The target is a diguanylate cyclase from Bacillaceae.

Target sequence: MRLNNVRSFDEALNRAIQDAATDENKPLSLLVIDIDHFKKVNDTYGHAAGDIVLKQFGKTLRSATRLNDVVSRNGGEEFTILLGDCSNKEAIEIGERVRAIIEENSFMITKDISIHITASIGASTFPETVPSPSQLYQEADEALYQAKRSGRNRIYSNEQTVKVY

Starting minibinder sequence: EREFSPEEALARAREFIEKEPPSVRGRVIFTLRFLQYSRPNGRVTQRDMEEQLAEAREFERRRAER

Modelled complex:
Amino acid sequence: MRLNNVRSFDEALNRAIQDAATDENKPLSLLVIDIDHFKKVNDTYGHAAGDIVLKQFGKTLRSATRLNDVVSRNGGEEFTILLGDCSNKEAIEIGERVRAIIEENSFMITKDISIHITASIGASTFPETVPSPSQLYQEADEALYQAKRSGRNRIYSNEQTVKVY
Amino acid sequence: EREFSPEEALARAREFIEKEPPSVRGRVIFTLRFLQYSRPNGRVTQRDMEEQLAEAREFERRRAER
């Protein structure tokens, strides 16, 4: 199915949030993905090369994800993947597949030069790891931070139980 | 406190963050959309936008590997 870029993304996001809010068997997961050491790519090869890497990175993410998964770039070297109807366990499995594909890929920055990069990934899942869809990004971002602190090139998910008061 | 429609909020957010680095601007816009779709009416406040900016700035600060 061909989707309009902005409207189709917004509709997919809204639908996934509503599905997860009304059906415990359709959790909503988010991956936040950051290119490891991207500043060094820019410093070594220039910003034009960095832009080429970002374009290829996005293409690689789209090729590594399911038809209904929504890949977005939210600025700089950070990407997100919205995973509707996806448990935290499934999100971690998808994220690990993505991480491995990125690690193995050659990124062509000119016809004569290719480089290898890695990515760090944080995962969160409503309602499994957060009590509200609005908290998905913050939790995935915190998990991403932990992935980076623990050595980069890995996926992390905080499997915190929702607090009930 | 005044609530803004989705379109108003995005326009105001772009002005609000105009002088921020590109990474901060992109993050604010992205998180604001997520917040809007988490609400039944899609409306957000000025405080909401300020909170997204504060978080985006903190993330950018942590990203610096010095």

Every structure and effect described here is a computed prediction, and nothing has been measured in the laboratory.

## Design 1: R27L and R63Y

Mutating the binder's R27, in helix 2, to leucine and R63, in helix 3, to tyrosine weakens predicted binding. Both mutations remove a positive charge, but neither this design nor the starting one is placed reliably on the target, so no contact can account for the result. The starting design remains the template, the best design so far, on which the next is built.

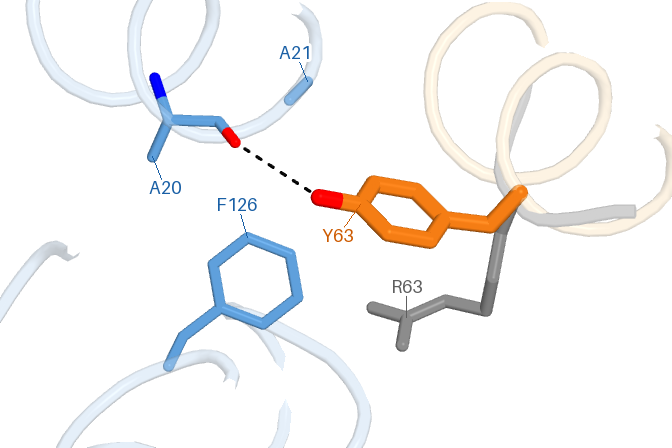
R63Y near target A20, A21 and F126, with the old binder laid onto the new pose, the old side chain in gray, the new one in orange and target residues in blue. Each close-up shows one of several predicted models, with close polar atoms joined by dashes; some don't hold up in repeat predictions, and the text doesn't count them.

## Design 2: F30L

Predicted binding is weaker with F30L, in helix 2 of the binder. Leucine keeps the position hydrophobic but gives up the broad, flat ring. The binder's placement is still uncertain, which leaves the cause open, and F30 stays.

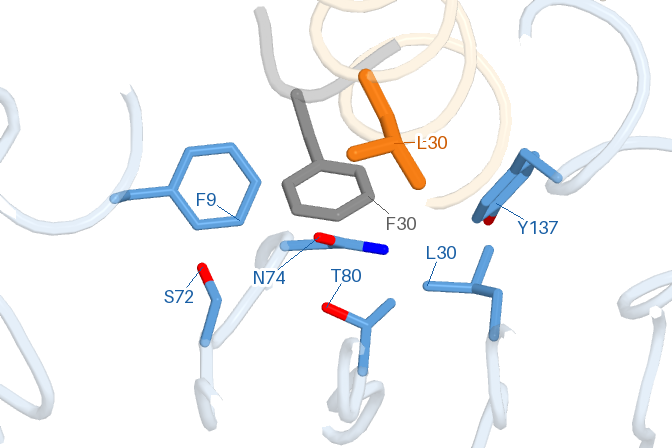
F30L with target F9, L30, S72, N74, T80 and Y137.

## Design 3: I29L

I29L, also in helix 2, leaves predicted binding essentially unchanged. The two side chains have the same size and differ only in where they branch. The binder has no dependable pose with either, and the template keeps I29.

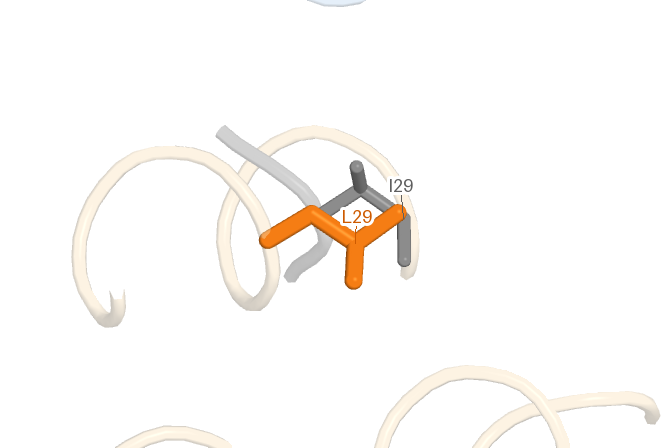
I29L, with no target residue near enough to be drawn.

## Design 4: S5T and E55R

Together, S5T in a binder loop and E55R in helix 3 strengthen predicted binding. The binder now adopts a defined pose. T5 makes no lasting contact with the target, whereas R55 lies against target Q138 and hydrogen-bonds to it.

Replacing an acid with a long hydrogen-bond donor may suit this target helix, which also carries the acidic D141 and E142. That makes E55R the likelier contributor, although neither mutation is tested alone. Both enter the template.

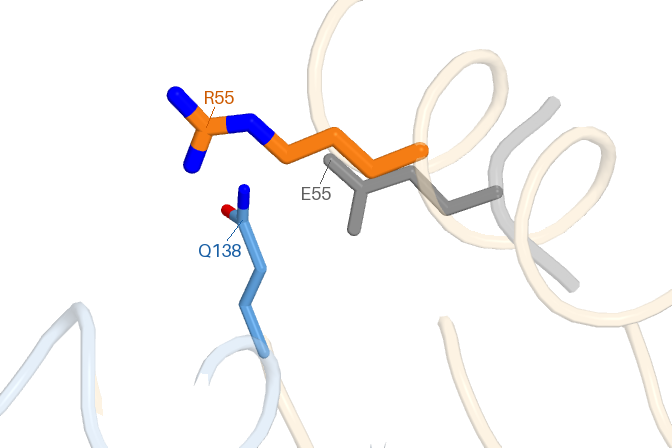
E55R with target Q138.

## Design 5: R33N

The helix 2 mutation R33N gives weaker predicted binding. In the template, binder R33 forms a salt bridge with target D10; with asparagine, the pose of the whole binder becomes uncertain. A short, neutral side chain cannot supply that charge pairing, which may help hold helix 2 in position. R33 is retained.

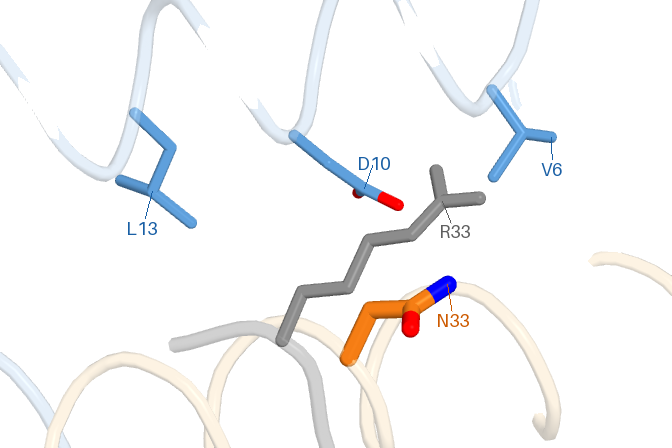
R33N with target V6, D10 and L13.

## Design 6: F34L

With F34L in helix 2, predicted binding is stronger. Binder F34 rests against target L13, L30 and L136, and the smaller leucine keeps only L13. Its neighbours gain, however: binder F30 reaches target L30, binder L35 meets target S134, and binder Y37 meets target I17. Binder R27 loses its salt bridge to target D141, and F30 leaves target T80.

A smaller residue in this hydrophobic patch may let the rest of the helix settle more favorably. This design becomes the template.

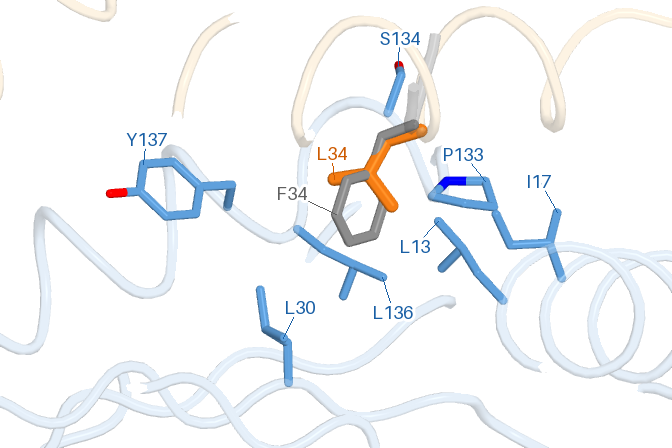
F34L with target L13, I17, L30, P133, S134, L136 and Y137.

## Design 7: S38N

S38N, in helix 2, makes predicted binding much weaker. Binder S38 hydrogen-bonds to the backbone of target S134, near the start of a target helix, and the asparagine design has no reliable pose. Asparagine can also form hydrogen bonds, so the difficulty is probably its greater size or different geometry so close to the backbone. The template keeps S38.

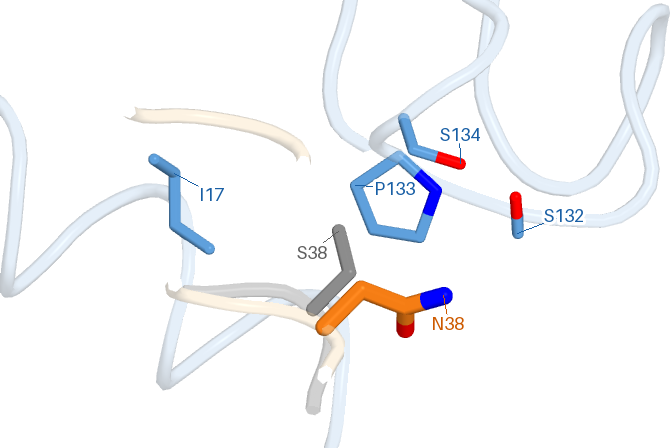
S38N with target I17, S132, P133 and S134.

## Design 8: L35Y

Predicted binding weakens when the binder's L35, in helix 2, becomes tyrosine. Leucine sits against target S134, which the tyrosine only grazes. Binder F30 regains target T80, but binder Y37 loses a backbone hydrogen bond with target Q18. The long, rigid ring seems to fit this spot less well than a compact aliphatic side chain, and the mutation is dropped.

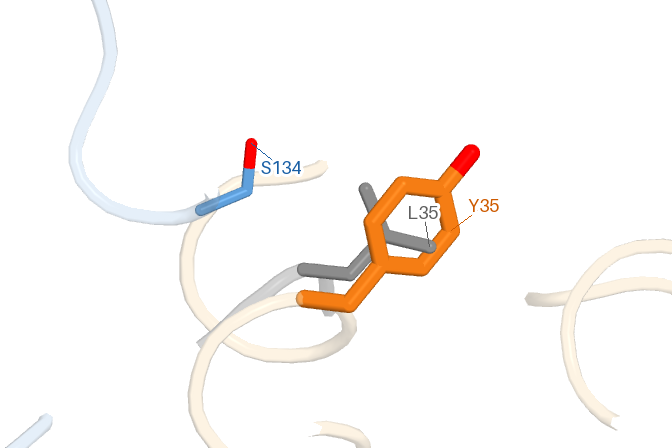
L35Y with target S134.

## Design 9: L34F and R55Q

Combining L34F in helix 2 with R55Q in helix 3 yields weaker predicted binding. Binder Q55 preserves both the packing and the hydrogen bond with target Q138. Binder F34 again touches target L30 and L136 as well as L13, and the neighbouring gains and losses of design 6 are reversed. Binder S38 also comes to rest against target S134.

This agreement with design 6 points toward the phenylalanine, though the lost charge at position 55 may also matter. Neither mutation is kept.

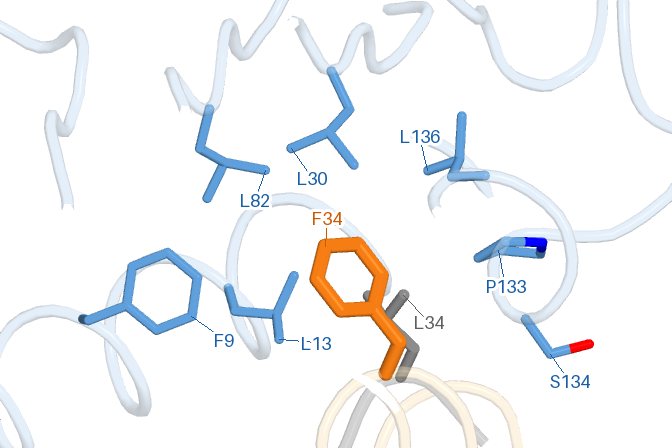
L34F with target F9, L13, L30, L82, P133, S134 and L136.

## Design 10: R27W and S38H

The helix 2 pair R27W and S38H greatly weakens predicted binding. In the template, binder R27 forms a salt bridge with target E78 and both packs against and hydrogen-bonds to target Y137, while binder S38 bonds to the backbone of target S134. With bulky rings at both positions, the binder is no longer placed reliably.

Design 7 shows that changing S38 alone can cause a large loss, so the cost of R27W is unresolved. The template stands.

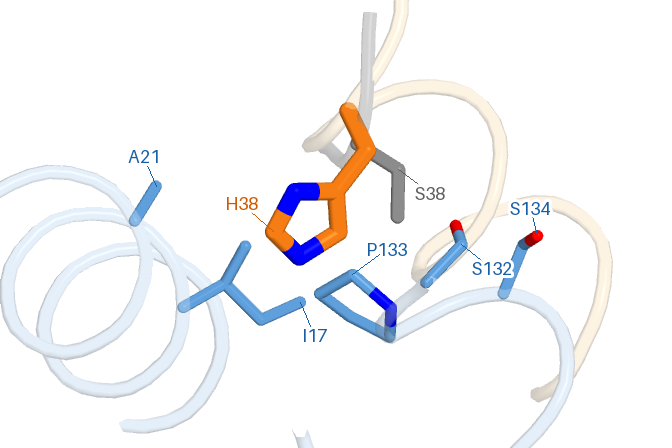
S38H with target I17, A21, S132, P133 and S134, with the variant laid onto the earlier design's pose.

## Design 11: Q36V

Q36V, in helix 2, produces stronger predicted binding. Neither glutamine nor valine holds a contact with the target. Elsewhere, binder F30 gains target T80, binder R33 gains target F9, and binder R63 forms a salt bridge with target D141, while binder Y37 loses target I17. The effect appears indirect, perhaps a small change in how the binder's helices sit, and the contacts do not establish its cause. V36 is carried forward.

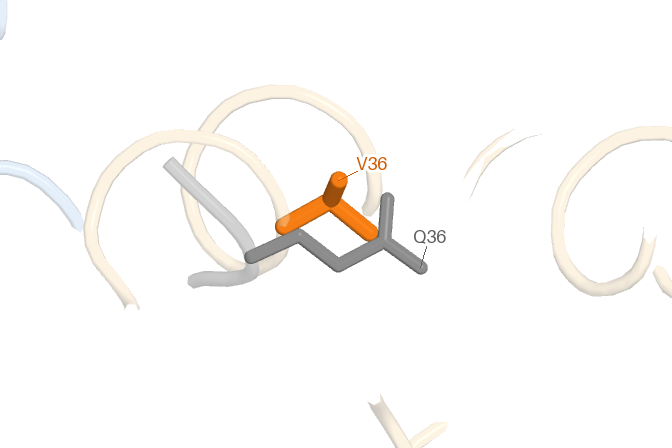
Q36V, with no target residue within drawing range.

## Design 12: F59I

Predicted binding strengthens with F59I in helix 3. Binder F59 lies across target Y137, Q138 and D141, and isoleucine keeps Y137 and D141 while releasing Q138. A compact, branched side chain may fit this largely polar helix surface better than a ring, while still offering a hydrophobic partner for Y137. I59 joins the template.

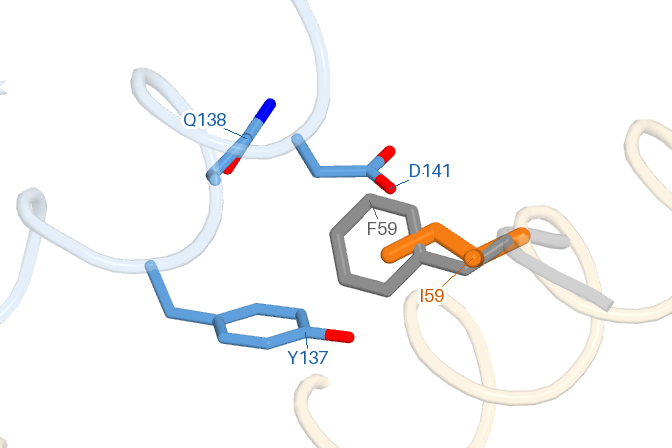
F59I with target Y137, Q138 and D141.

## Design 13: T31I

For T31I, in helix 2, predicted binding is far weaker. Both residues pack against target Y137, so the contacts do not explain the loss. Isoleucine is larger and lacks threonine's hydroxyl, and either difference could matter next to the tyrosine. The binder keeps T31.

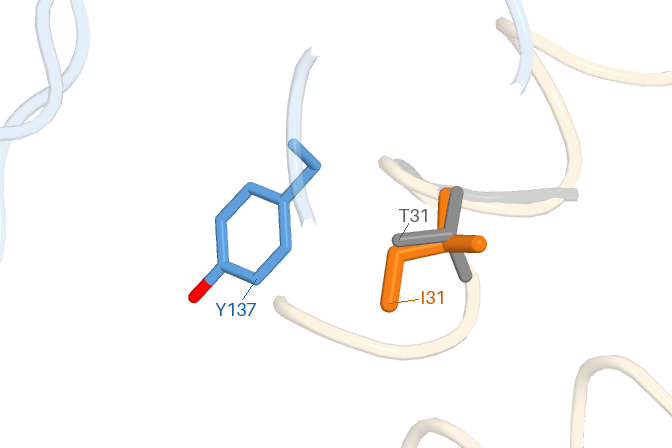
T31I with target Y137.

## Design 14: F30V

Shrinking the binder's F30 to valine weakens predicted binding. From helix 2, the phenylalanine spans target F9, L30, N74, T80 and Y137, whereas valine only brushes N74 and Y137. Binder L34 picks up target L136, but this does not compensate. Valine is probably too short to fill the recess between the target's helices and strands, and F30 is retained.

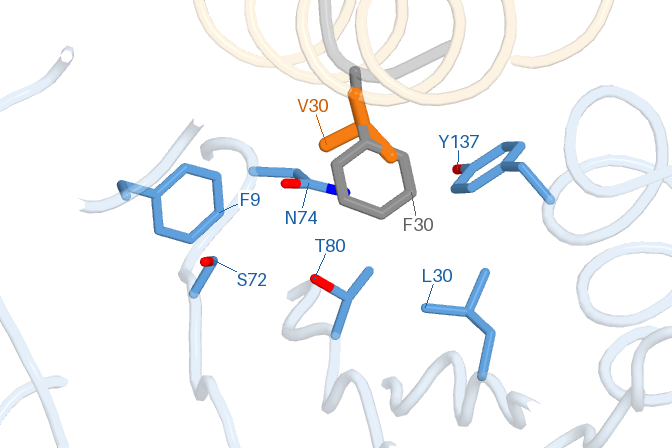
F30V with target F9, L30, S72, N74, T80 and Y137.

## Design 15: F30L and L34H

F30L and L34H, one turn apart in helix 2, together give much weaker predicted binding. Leucine at binder position 30 keeps target F9 and Y137 but no longer reaches target L30, N74 or T80. Binder H34 touches target L136 in addition to L13, and binder R33 loses target L13.

An underfilled recess and a polar ring among leucines are both plausible costs, and their shares cannot be separated. F30L is also unfavorable alone in design 2, on a different template. Both mutations are discarded.

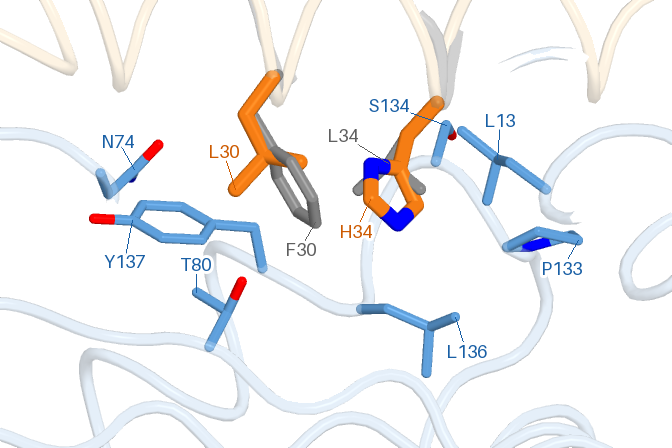
F30L and L34H with target L13, N74, T80, P133, S134, L136 and Y137.

## Design 16: Y37T

Predicted binding stays about the same with Y37T in helix 2. Binder Y37 lies along target D10, L13 and N14 and shares a backbone hydrogen bond with target Q18. Threonine keeps L13 and N14, adds I17, and gives up D10 and Q18. Binder R33 also loses its packing against target D10 and L13. The ring thus appears dispensable here, but with no gain the template keeps Y37.

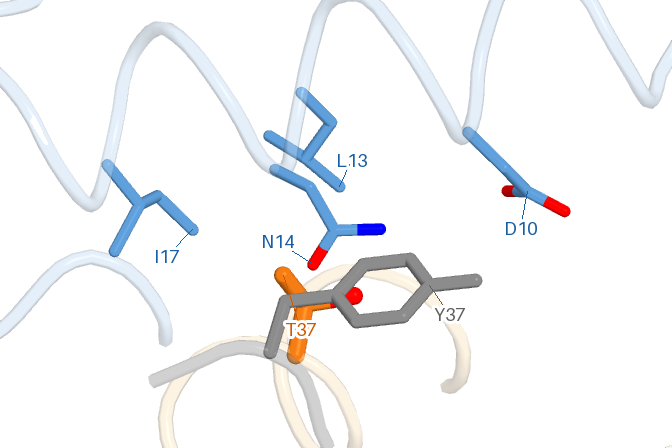
Y37T with target D10, L13, N14 and I17.

## Design 17: Y37S and S38Y

The adjacent helix 2 mutations Y37S and S38Y weaken predicted binding sharply. Binder S37 still touches target L13 and hydrogen-bonds to N14, but lacks the tyrosine's contacts with D10 and Q18. Binder S38 rests against target P133 in this template, and Y38 extends to S132 as well.

Since position 37 tolerates threonine and every larger residue tried at position 38 accompanies a large loss, crowding by Y38 is the likelier cause. The pair does not isolate it, and neither mutation is adopted.

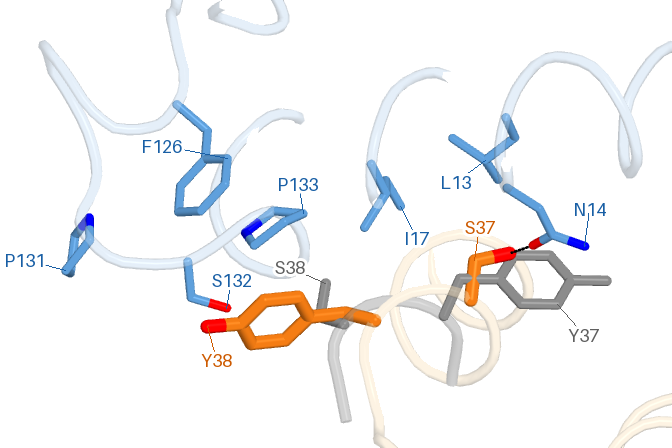
Y37S and S38Y with target L13, N14, I17, F126, P131, S132 and P133.

## Design 18: F30Y and R33K

With F30Y and R33K, both in helix 2, predicted binding is stronger. Binder Y30 keeps target F9 and L30 but loses steady contact with N74, T80 and Y137. Binder K33 packs against target D10 and L13 and preserves the salt bridge to D10, just as arginine does. Binder Y37 regains target I17.

These conservative mutations retain an aromatic ring and a positive charge. The contacts offer no clear reason for the gain, and neither mutation can be credited alone. Both pass into the template.

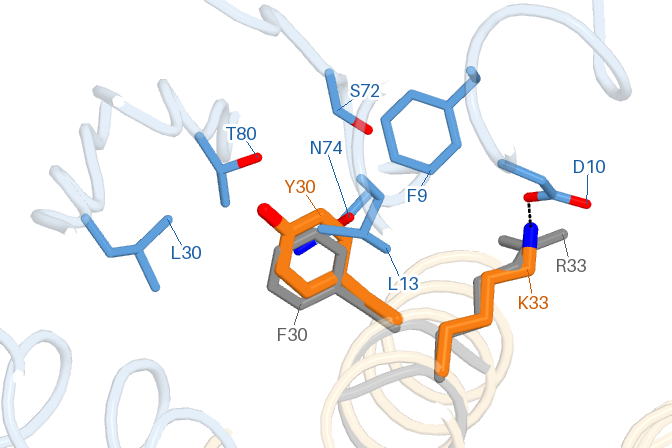
F30Y and R33K with target F9, D10, L13, L30, S72, N74 and T80.

## Design 19: I59F

Restoring phenylalanine in helix 3 with I59F makes predicted binding weaker. Binder F59 again adds target Q138 to Y137 and D141, and binder L34 regains target L13. One turn along helix 3, binder R63 loses its salt bridge to target E78, although it also moves away from the like charge of target K148. The result agrees with design 12 and suggests that isoleucine's fit matters more than the ring's wider reach. I59 stays.

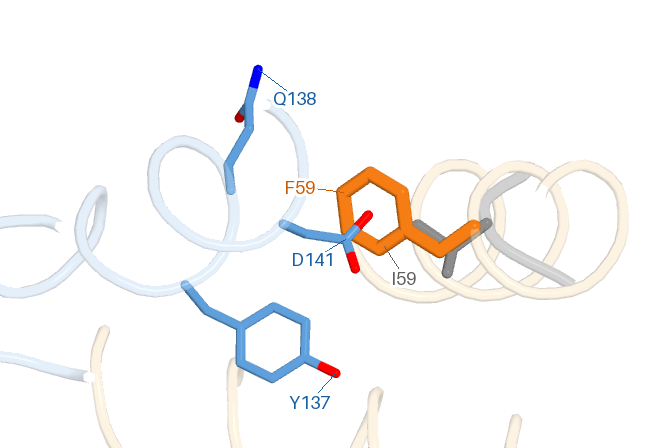
I59F with target Y137, Q138 and D141.

## The best design

Design 18 is the best overall, with a confidently modelled interface and far stronger predicted binding than the starting design. It carries S5T, F30Y, R33K, F34L, Q36V, E55R and F59I.

Final sequence: EREFTPEEALARAREFIEKEPPSVRGRVIYTLKLLVYSRPNGRVTQRDMEEQLARAREIERRRAER

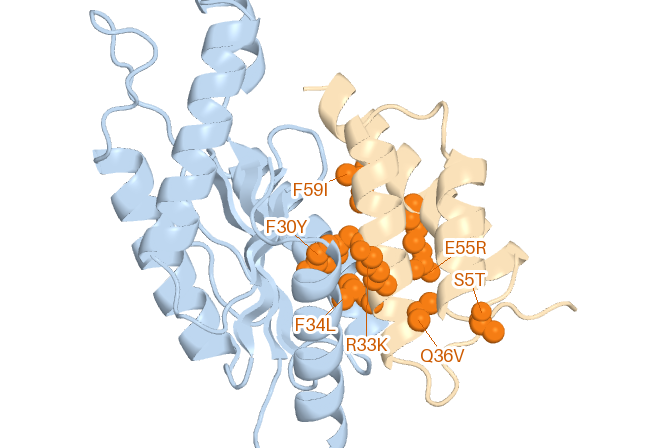
The final complex, with the target in pale blue, the binder in pale orange and the side chains that differ from the start as orange spheres.

## What the target wants from a binder

The predictions favor a binder whose helix 2 presents an aromatic residue at position 30 to target F9 and L30, with a long, positive side chain at position 33 for target D10. Leucine is preferred at position 34, even though it has no steady contact in the final model, and at position 35, against target S134. Position 31 favors threonine beside target Y137, and position 38 favors serine at the backbone of target S134. Position 37, along target L13, N14 and I17, accepts tyrosine or threonine. Away from the target, valine outperforms glutamine at position 36.

Helix 3 favors isoleucine at position 59, against target Y137 and D141, with arginines around it. Binder R55 hydrogen-bonds to target Q138, R62 pairs with target D141 and E142 and rests on Y145, and R63 pairs with target D34 and E78 despite nearby K148. From helix 2, binder R27 also engages target E78 and Y137. This pattern suggests that positive charge suits the acidic rim of the site, although none of these arginines is tested alone.

The predictions disfavor extra bulk at binder positions 31, 34, 35, 38 and 59, a smaller aliphatic residue at 30, and a short, neutral one at 33. Touching more of the target is not in itself an advantage, since at positions 34 and 59 the smaller side chain gives the stronger predicted binding.